Researcher: The target is a B30.2/SPRY domain-containing protein from the coelacanth Latimeria chalumnae, and the starting design is a 94-residue minibinder.

Target: HTHTTLYFPSWKQGIQATSMTVTLDPNTAHLKLTVSEDLTTLTLGSTRRKDLPDNLERFDTCACVLGSEGFTSGRHSWVVDVENQTYWILGVAAESANRKGKLCLRPELGYWTVGLDGGGYFAVTDKGETQLKMLMIPKKLLVCVDYKDGKVSFSIADDMSHIYTFTQKLKHKIFPFFCL

Starting design: MEKIETMRFLWGDGDFGEFAFELKGKKYSAYFKAESIDEETGEKSYRVKIYTYDGDPWEPNPKEELVKTVEIKAKSLEDLRKKLKEKAIEVLNQ

The predicted pose of the binder on its target:
């Protein structure tokens, strides 16, 4: 099989932020993405879901989805199980960020993301992509948002080692963001 | 150098998408589109349009110029990336 699956377990581990269970919003999901019945597992398939509408909220080109709950304040964290996945991008997206056509995943356009593909691990910055050095192959990633301090942080949840932090004043409602 | 170190998957859904890569210091973008599928094997025939560009692959509306169109048969995104690396070296070194 060629599809990729991400799992979003509920848990708290070694952090000071409010932890939450990420659930996925199927109304935003690209038509080739399947969101599990309990809204915690994302799978990329080979065929478009023909029973679903191509509404304004839905990513129509990039295989992406948003979390169900967005934030305008506070500290929030969640864990993403990326074990054995060879392609993914994840982080947060502004409510107002463009969801149609090719996405340009720069923070100035409302995306704060890190990812993995055949070229290794990277973060997408306003100056282009930055290659990330990993001390180990992560199985679980921790995403932490501190809205007041304007920080979106990524850590290897397995050993709590730091990966990357975006520091930028957050002015908009932001959602967990996932792309396969 | 006559190799492609990294072929970055930028976006796509398995049938339509884009890779970015460099060869001999020049930046390229490869847009792929599946045009048919062999129903017995599941192998897809892709048309791949390769453009040159300047700047960063994540930049909106880059200035792009088409330099080659190739056909590649592949059974997965990983297979397509591998075959495209080989094909790009073949057709862009001329």
């Amino acid at each position: 099989h060629t599809h990729t699956t991400l799992y979003f377990p509920s848990w708290k581990q070694g952090i000071q932020a409010t932890s939450m269970t990420v659930t996925l919003d199927p109304n935003t999901a690209h038509l080739k993405l399947t969101v599990s019945e309990d809204l915690t597992t994302l799978t990329l398939g080979s065929t478009r879901r023909k029973d679903l509408p191509d509404n304004l909220e839905r990513f129509d080109t990039c295989a992406c989805v948003l979390g169900s709950e967005g934030f305008t304040s506070g500290r929030h964290s969640w864990v993403v199980d990326v074990e054995n996945q060879t392609y993914w991008i994840l982080g947060v997206a502004a409510e107002s960020a463009n969801r149609k056509g090719k996405l340009c995943l720069r923070p100035e356009l409302g995306y704060w993301t890190v990812g993995l593909d055949g070229g290794g691990y990277f973060a997408v910055t306003d100056k282009g992509e930055t290659q990330l050095k990993m001390l180990m192959i992560p199985k679980k990633l921790l995403v932490c948002v501190d809205y007041k301090d304007g920080k979106v942080s990524f850590s290897i949840a397995d050993d709590m080692s730091h990966i990357y932090t975006f520091t930028q004043k957050l002015k908009h409602k932001i959602f967990p963001f996932f792309c396969l | 150098m006559e190799k492609i170190e990294t072929m970055r998957f930028l976006w796509g859904d398995g049938d339509f998408g884009e890779f970015a890569f460099e060869l001999k210091g020049k930046k390229y973008s490869a847009y792929f589109k599946a045009e048919s599928i062999d129903e017995e094997t599941g192998e897809k025939s892709y048309r791949v349009k390769i453009y040159t560009y300047d700047g960063d692959p994540w930049e909106p509306n880059p200035k792009e110029e088409l330099v080659k169109t190739v056909e590649i048969k592949a059974k997965s995104l990983e297979d397509l990336r591998k075959k495209l690396k080989e094909k790009a070296i073949e057709v862009l070194n001329q």

How does the binder sit?

Modeller: All structures and effects here are computed, with each effect coming from a comparison of predicted interfaces rather than a measurement. The binder's first strand runs along the target. Its R8 forms salt bridges with target D117 and E129, the backbone of F9 hydrogen-bonds to D117, and binder W11 rests against target T61, C62 and K102.

The binder's acidic residues meet basic ones on the target: D13 and D15 pair with K32, E18 with K102, and D56 with R106. From a binder loop, W58 lies against target L105, F122 and V124 and hydrogen-bonds to E129. Each mutant is compared with the parent, meaning the best design so far.

Researcher: What does V48I do?

Modeller: The modelled interface is essentially unchanged. Binder position 48 is in the fourth strand, and neither valine nor the slightly larger isoleucine keeps steady contact with the target. The starting design remains the parent.

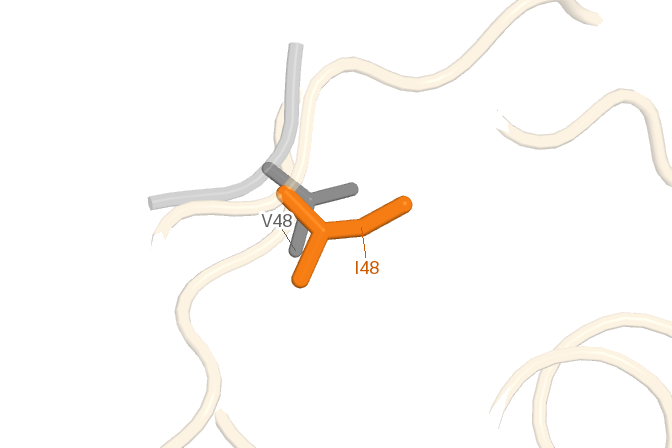
V48I, with no target residue near enough to draw; close-ups show the old side chain in gray, the new one in orange and target residues in blue. Here and below, any dashes link polar atoms that lie close in one sampled model; the discussion ignores those that don't recur across predictions.

Researcher: What about L10P together with W58A?

Modeller: The interface deteriorates sharply, and the model cannot place the binder with confidence. L10 only brushes target K102, but proline lacks a backbone NH and could distort the first strand. Alanine at 58 removes the ring that covers the target's L105, F122 and V124. Either swap could be responsible, and neither is kept.

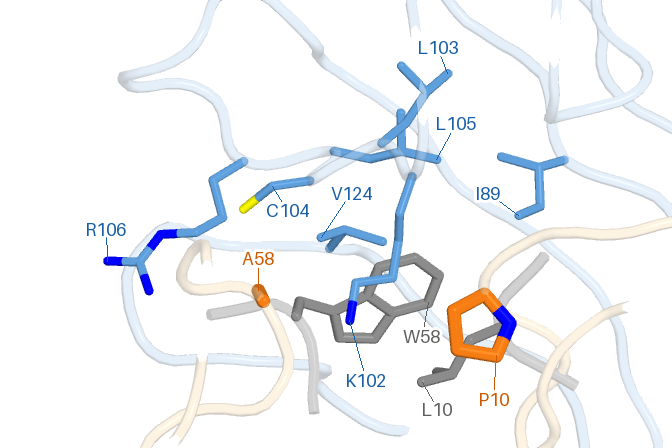
W58A and L10P, with target residues including K102, L105 and V124.

Researcher: And D56Y?

Modeller: The predicted effect is strongly negative, again with no reliable placement. Tyrosine cannot replace this loop aspartate's salt bridge to target R106. The lost charge or the added bulk may be the cause, but there are no trustworthy new contacts to tell them apart. The parent stays.

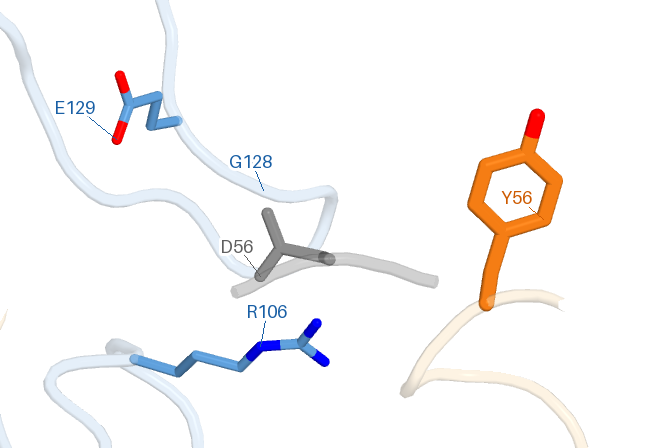
D56Y laid onto the parent's pose, with target R106, G128 and E129.

Researcher: How does D56A with W58F fare?

Modeller: The modelled interface deteriorates severely, leaving the binder's position uncertain. Alanine gives up the charge that pairs with target R106, while phenylalanine lacks the ring NH that tryptophan can offer to target E129. Both substitutions at 56 remove its acid, which suggests it matters in this parent, though W58F may share the blame here. The pair is dropped.

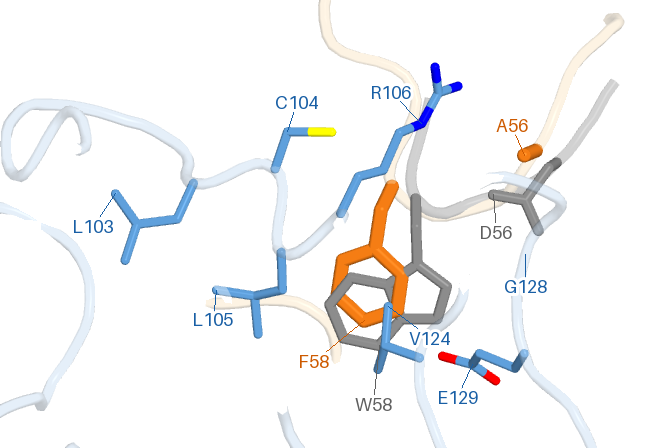
W58F and D56A, with target residues including L105, R106, V124 and E129.

Researcher: What if W58F is paired with L77Y?

Modeller: The predicted effect is about neutral. F58 lies against target C104 and V124, without tryptophan's contacts to L105, F122 and E129. In the binder's helix, L77 has no steady partner, whereas Y77 reaches target Y87. Binder E78 also gains a hydrogen bond to Y87, and R81 gains one to the backbone of target G118. Losses and gains may be cancelling, and the parent is unchanged.

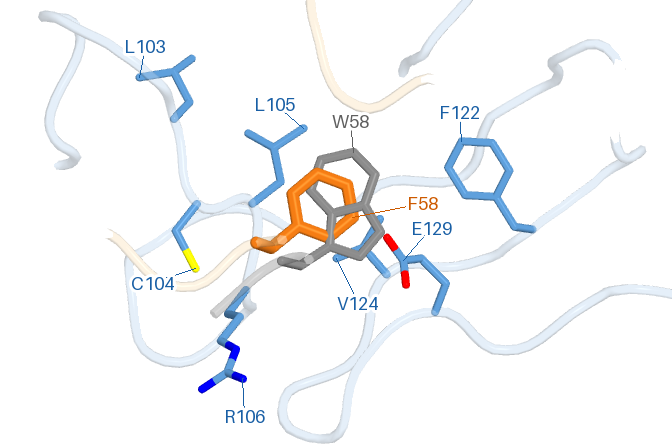
W58F, with target residues including C104, L105, F122, V124 and E129.

Researcher: And L77Y alone?

Modeller: The modelled interface improves greatly. Y77 meets target Y87, the same hydrogen bonds from E78 and R81 appear, and binder E18 settles against target K102. The longer, aromatic side chain seems to bring the helix into the interface. This mutant differs from the previous one only in keeping W58, so phenylalanine there evidently carries a substantial cost. L77Y becomes the parent.

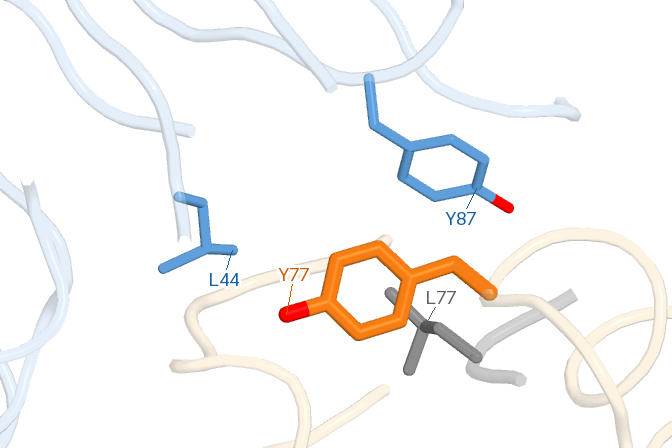
L77Y, with target L44 and Y87.

Researcher: What happens with F9R and Y53R?

Modeller: The predicted effect is positive, and the binder shifts on the target. In the parent, F9 touches target Y87 and D117, and its backbone hydrogen-bonds to D117. R9 still lies against Y87, and its backbone now bonds to both. Binder R8 gains a hydrogen bond to the backbone of D117, R81 forms a salt bridge with D117, and W58 presses against target E129.

There are costs too. Y53, in the fourth strand, has no steady contact, but R53 puts a positive charge near target K102. Binder Y77 and E78 lose Y87, and D56 loses R106, so that salt bridge is dispensable in this pose. The tighter network around D117 plausibly outweighs these losses, though neither swap can take sole credit. Both join L77Y in the parent.

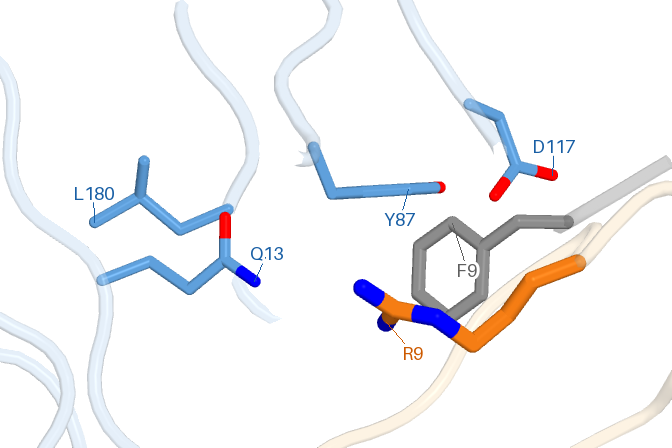
F9R, with target Q13, Y87, D117 and L180.

Researcher: What does P57N do?

Modeller: It makes little difference to the modelled interface. The loop proline only grazes target E129, while asparagine hydrogen-bonds to it. Binder R53 also moves clear of target K102, but E59 loses a salt bridge to target R106. These changes may offset one another, and the swap is not kept.

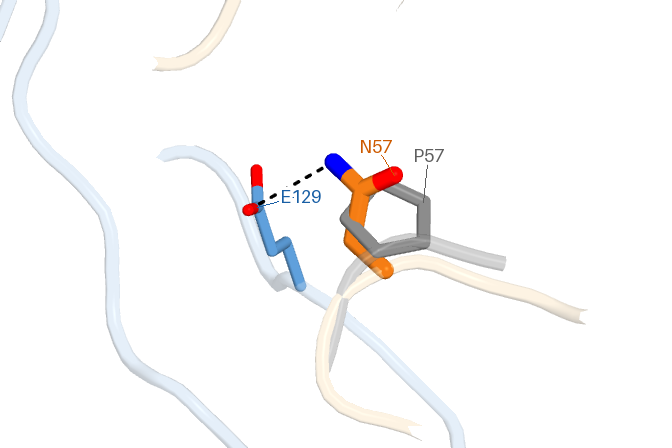
P57N, with target E129.

Researcher: And R81K?

Modeller: The prediction stays about level. Lysine preserves the salt bridge from the binder's helix to target D117, so either positive side chain appears to serve. R8 loses its hydrogen bond to the backbone of D117 without an evident penalty. The parent keeps R81.

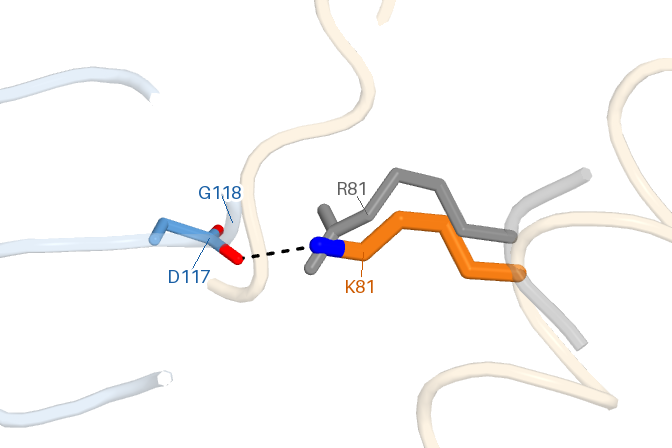
R81K, with target D117 and G118.

Researcher: How about R9L?

Modeller: The interface deteriorates in the model. Leucine still touches target Y87 and keeps the backbone hydrogen bond to D117, but the one to Y87 disappears. Binder R8 loses its bond to the D117 backbone and P60 leaves target C104, although R81 gains contact with target G118. This single swap shows that arginine is favored over leucine here, perhaps because it seats the strand better near the acidic D117. R9 stays.

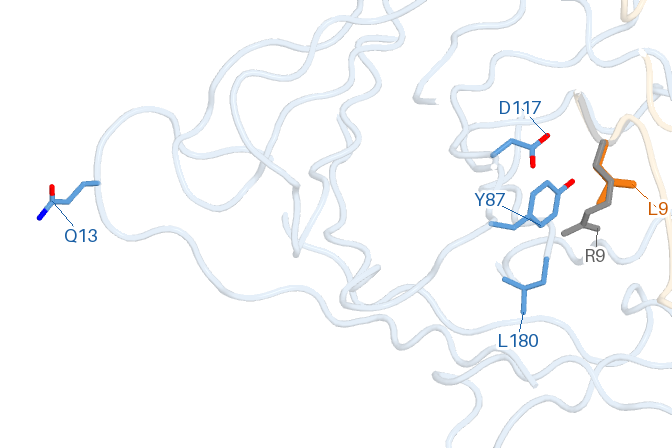
R9L, with target Q13, Y87, D117 and L180.

Researcher: What comes of A74F with S76I?

Modeller: The predicted effect is strongly negative. A74, in the fifth strand, and S76, in the following loop, lightly touch target W11, and S76 also brushes target S10. F74 finds no steady partner, and I76 just skims target F8. The binder shifts, and although R9 gains a hydrogen bond to the backbone of target L180, W58 loses target I89 and F122. Added bulk at this edge may disturb the fit elsewhere, but the two swaps cannot be separated. Both are discarded.

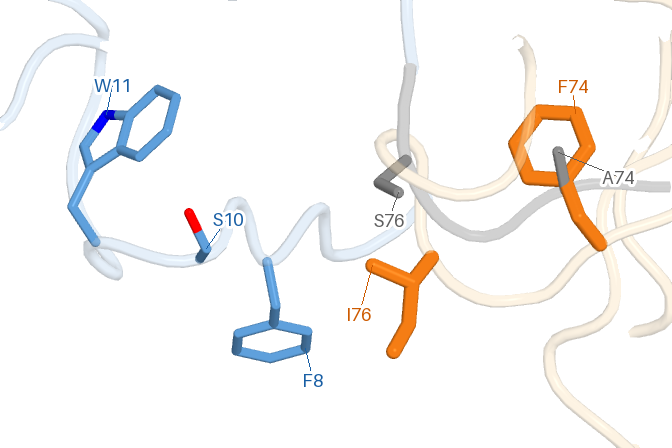
S76I and A74F, with target F8, S10 and W11.

Researcher: And Y46I?

Modeller: The modelled interface holds roughly steady. Isoleucine in the fourth strand rests against target W11 as tyrosine does, and binder A74 moves in beside that tryptophan. A nonpolar side chain seems sufficient, even without a ring. The parent retains Y46.

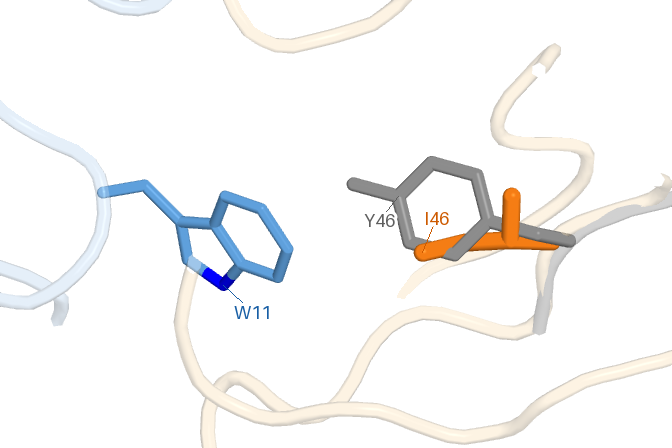
Y46I, with target W11.

Researcher: What about R9Q with Y46N?

Modeller: The modelled interface deteriorates badly. Q9 keeps its contact with target Y87 and its backbone bond to D117, but loses the backbone bond to Y87, and R8 loses its bond to the D117 backbone. The small, polar N46 hardly reaches target W11, although binder A74 and L80 close in on it. Both sites plausibly contribute, in unknown proportions, and neither swap is carried forward.

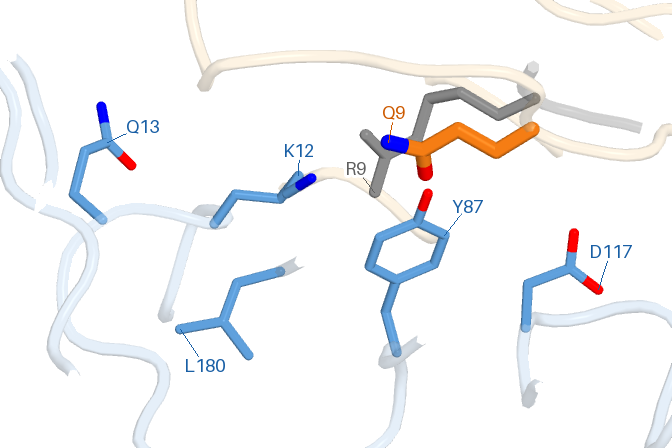
R9Q, with target K12, Q13, Y87, D117 and L180.

Researcher: How do G12S and E64L fare together?

Modeller: Their predicted effect is negative. G12, in the first strand, grazes target A63 and L180, and serine adds only faint contact with T61 and C62. E64, in the fifth strand, brushes target K102, whereas leucine has no steady contact. R9 gains a bond to the backbone of target L180 and R53 moves away from K102, but W58 loses target I89 and F122. The light contacts at the swapped positions do not readily explain this result. The parent stands.

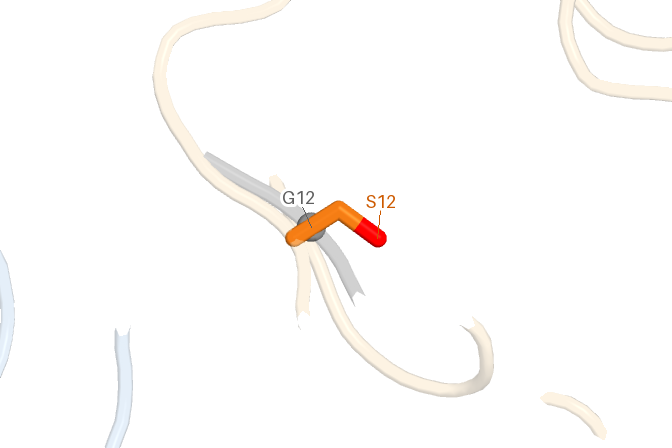
G12S, with no target residue close enough to be drawn.

Researcher: And R9Y with K75R?

Modeller: The modelled interface deteriorates. Y9 touches target Y87 and D117 and hydrogen-bonds to the L180 backbone, but of its own backbone bonds only that to D117 survives. In the loop before the helix, K75 makes backbone hydrogen bonds to target S10 and W11, while R75 has no steady contact. Binder Y77 regains Y87 and R81 meets target G118, yet R8 loses its bond to the D117 backbone and W58 loses contact with target I89 and the face-on fit it had against E129. Either swap may be responsible, and neither is kept.

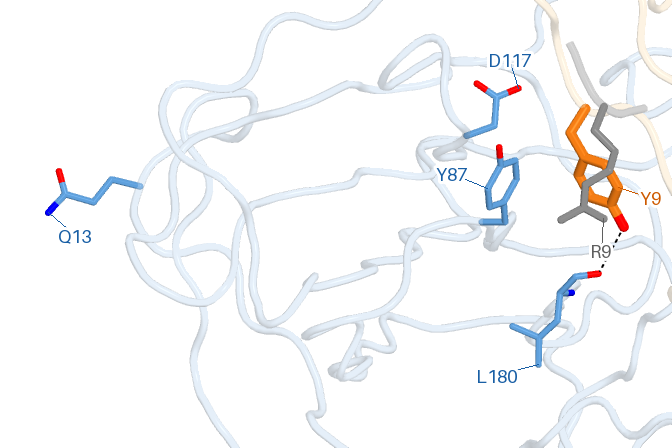
R9Y, with target Q13, Y87, D117 and L180.

Researcher: Which design is best overall?

Modeller: The one carrying L77Y, F9R and Y53R. Its predicted interface is confident and greatly improved over the start.

Final design: MEKIETMRRLWGDGDFGEFAFELKGKKYSAYFKAESIDEETGEKSYRVKIYTRDGDPWEPNPKEELVKTVEIKAKSYEDLRKKLKEKAIEVLNQ

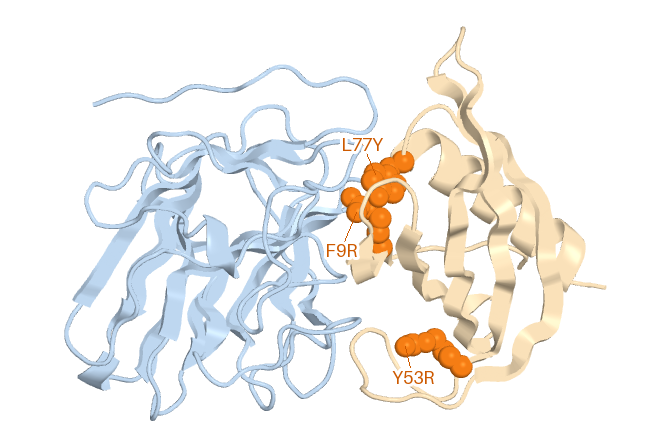
The whole final complex, with the target in pale blue, the binder in pale orange and side chains that differ from the start as orange spheres.

Researcher: What does this target want from a binder?

Modeller: The predictions favor positive side chains around the target's acidic D117 and E129: arginine at binder position 8, and arginine or lysine at 81. They favor R9, with backbone hydrogen bonds to target Y87 and D117, a pair that leucine, glutamine and tyrosine do not preserve. The target's basic residues are met by binder acids, with D13 and D15 at K32, E18 at K102 and E59 at R106.

Tryptophan is favored at 58, where it covers target I89, L105, F122 and V124 and hydrogen-bonds to E129. Binder W11 covers target T61, C62 and K102, though it is never varied. Tyrosine is favored at 77, and in the final pose it lies against target W11, alongside position 46, where tyrosine or isoleucine serves.

The predictions argue against shrinking W58, replacing R9, or removing D56 while it pairs with target R106. On the weaker evidence of paired swaps, they also discourage proline at 10, a small polar residue at 46, and added bulk at 74 and 76.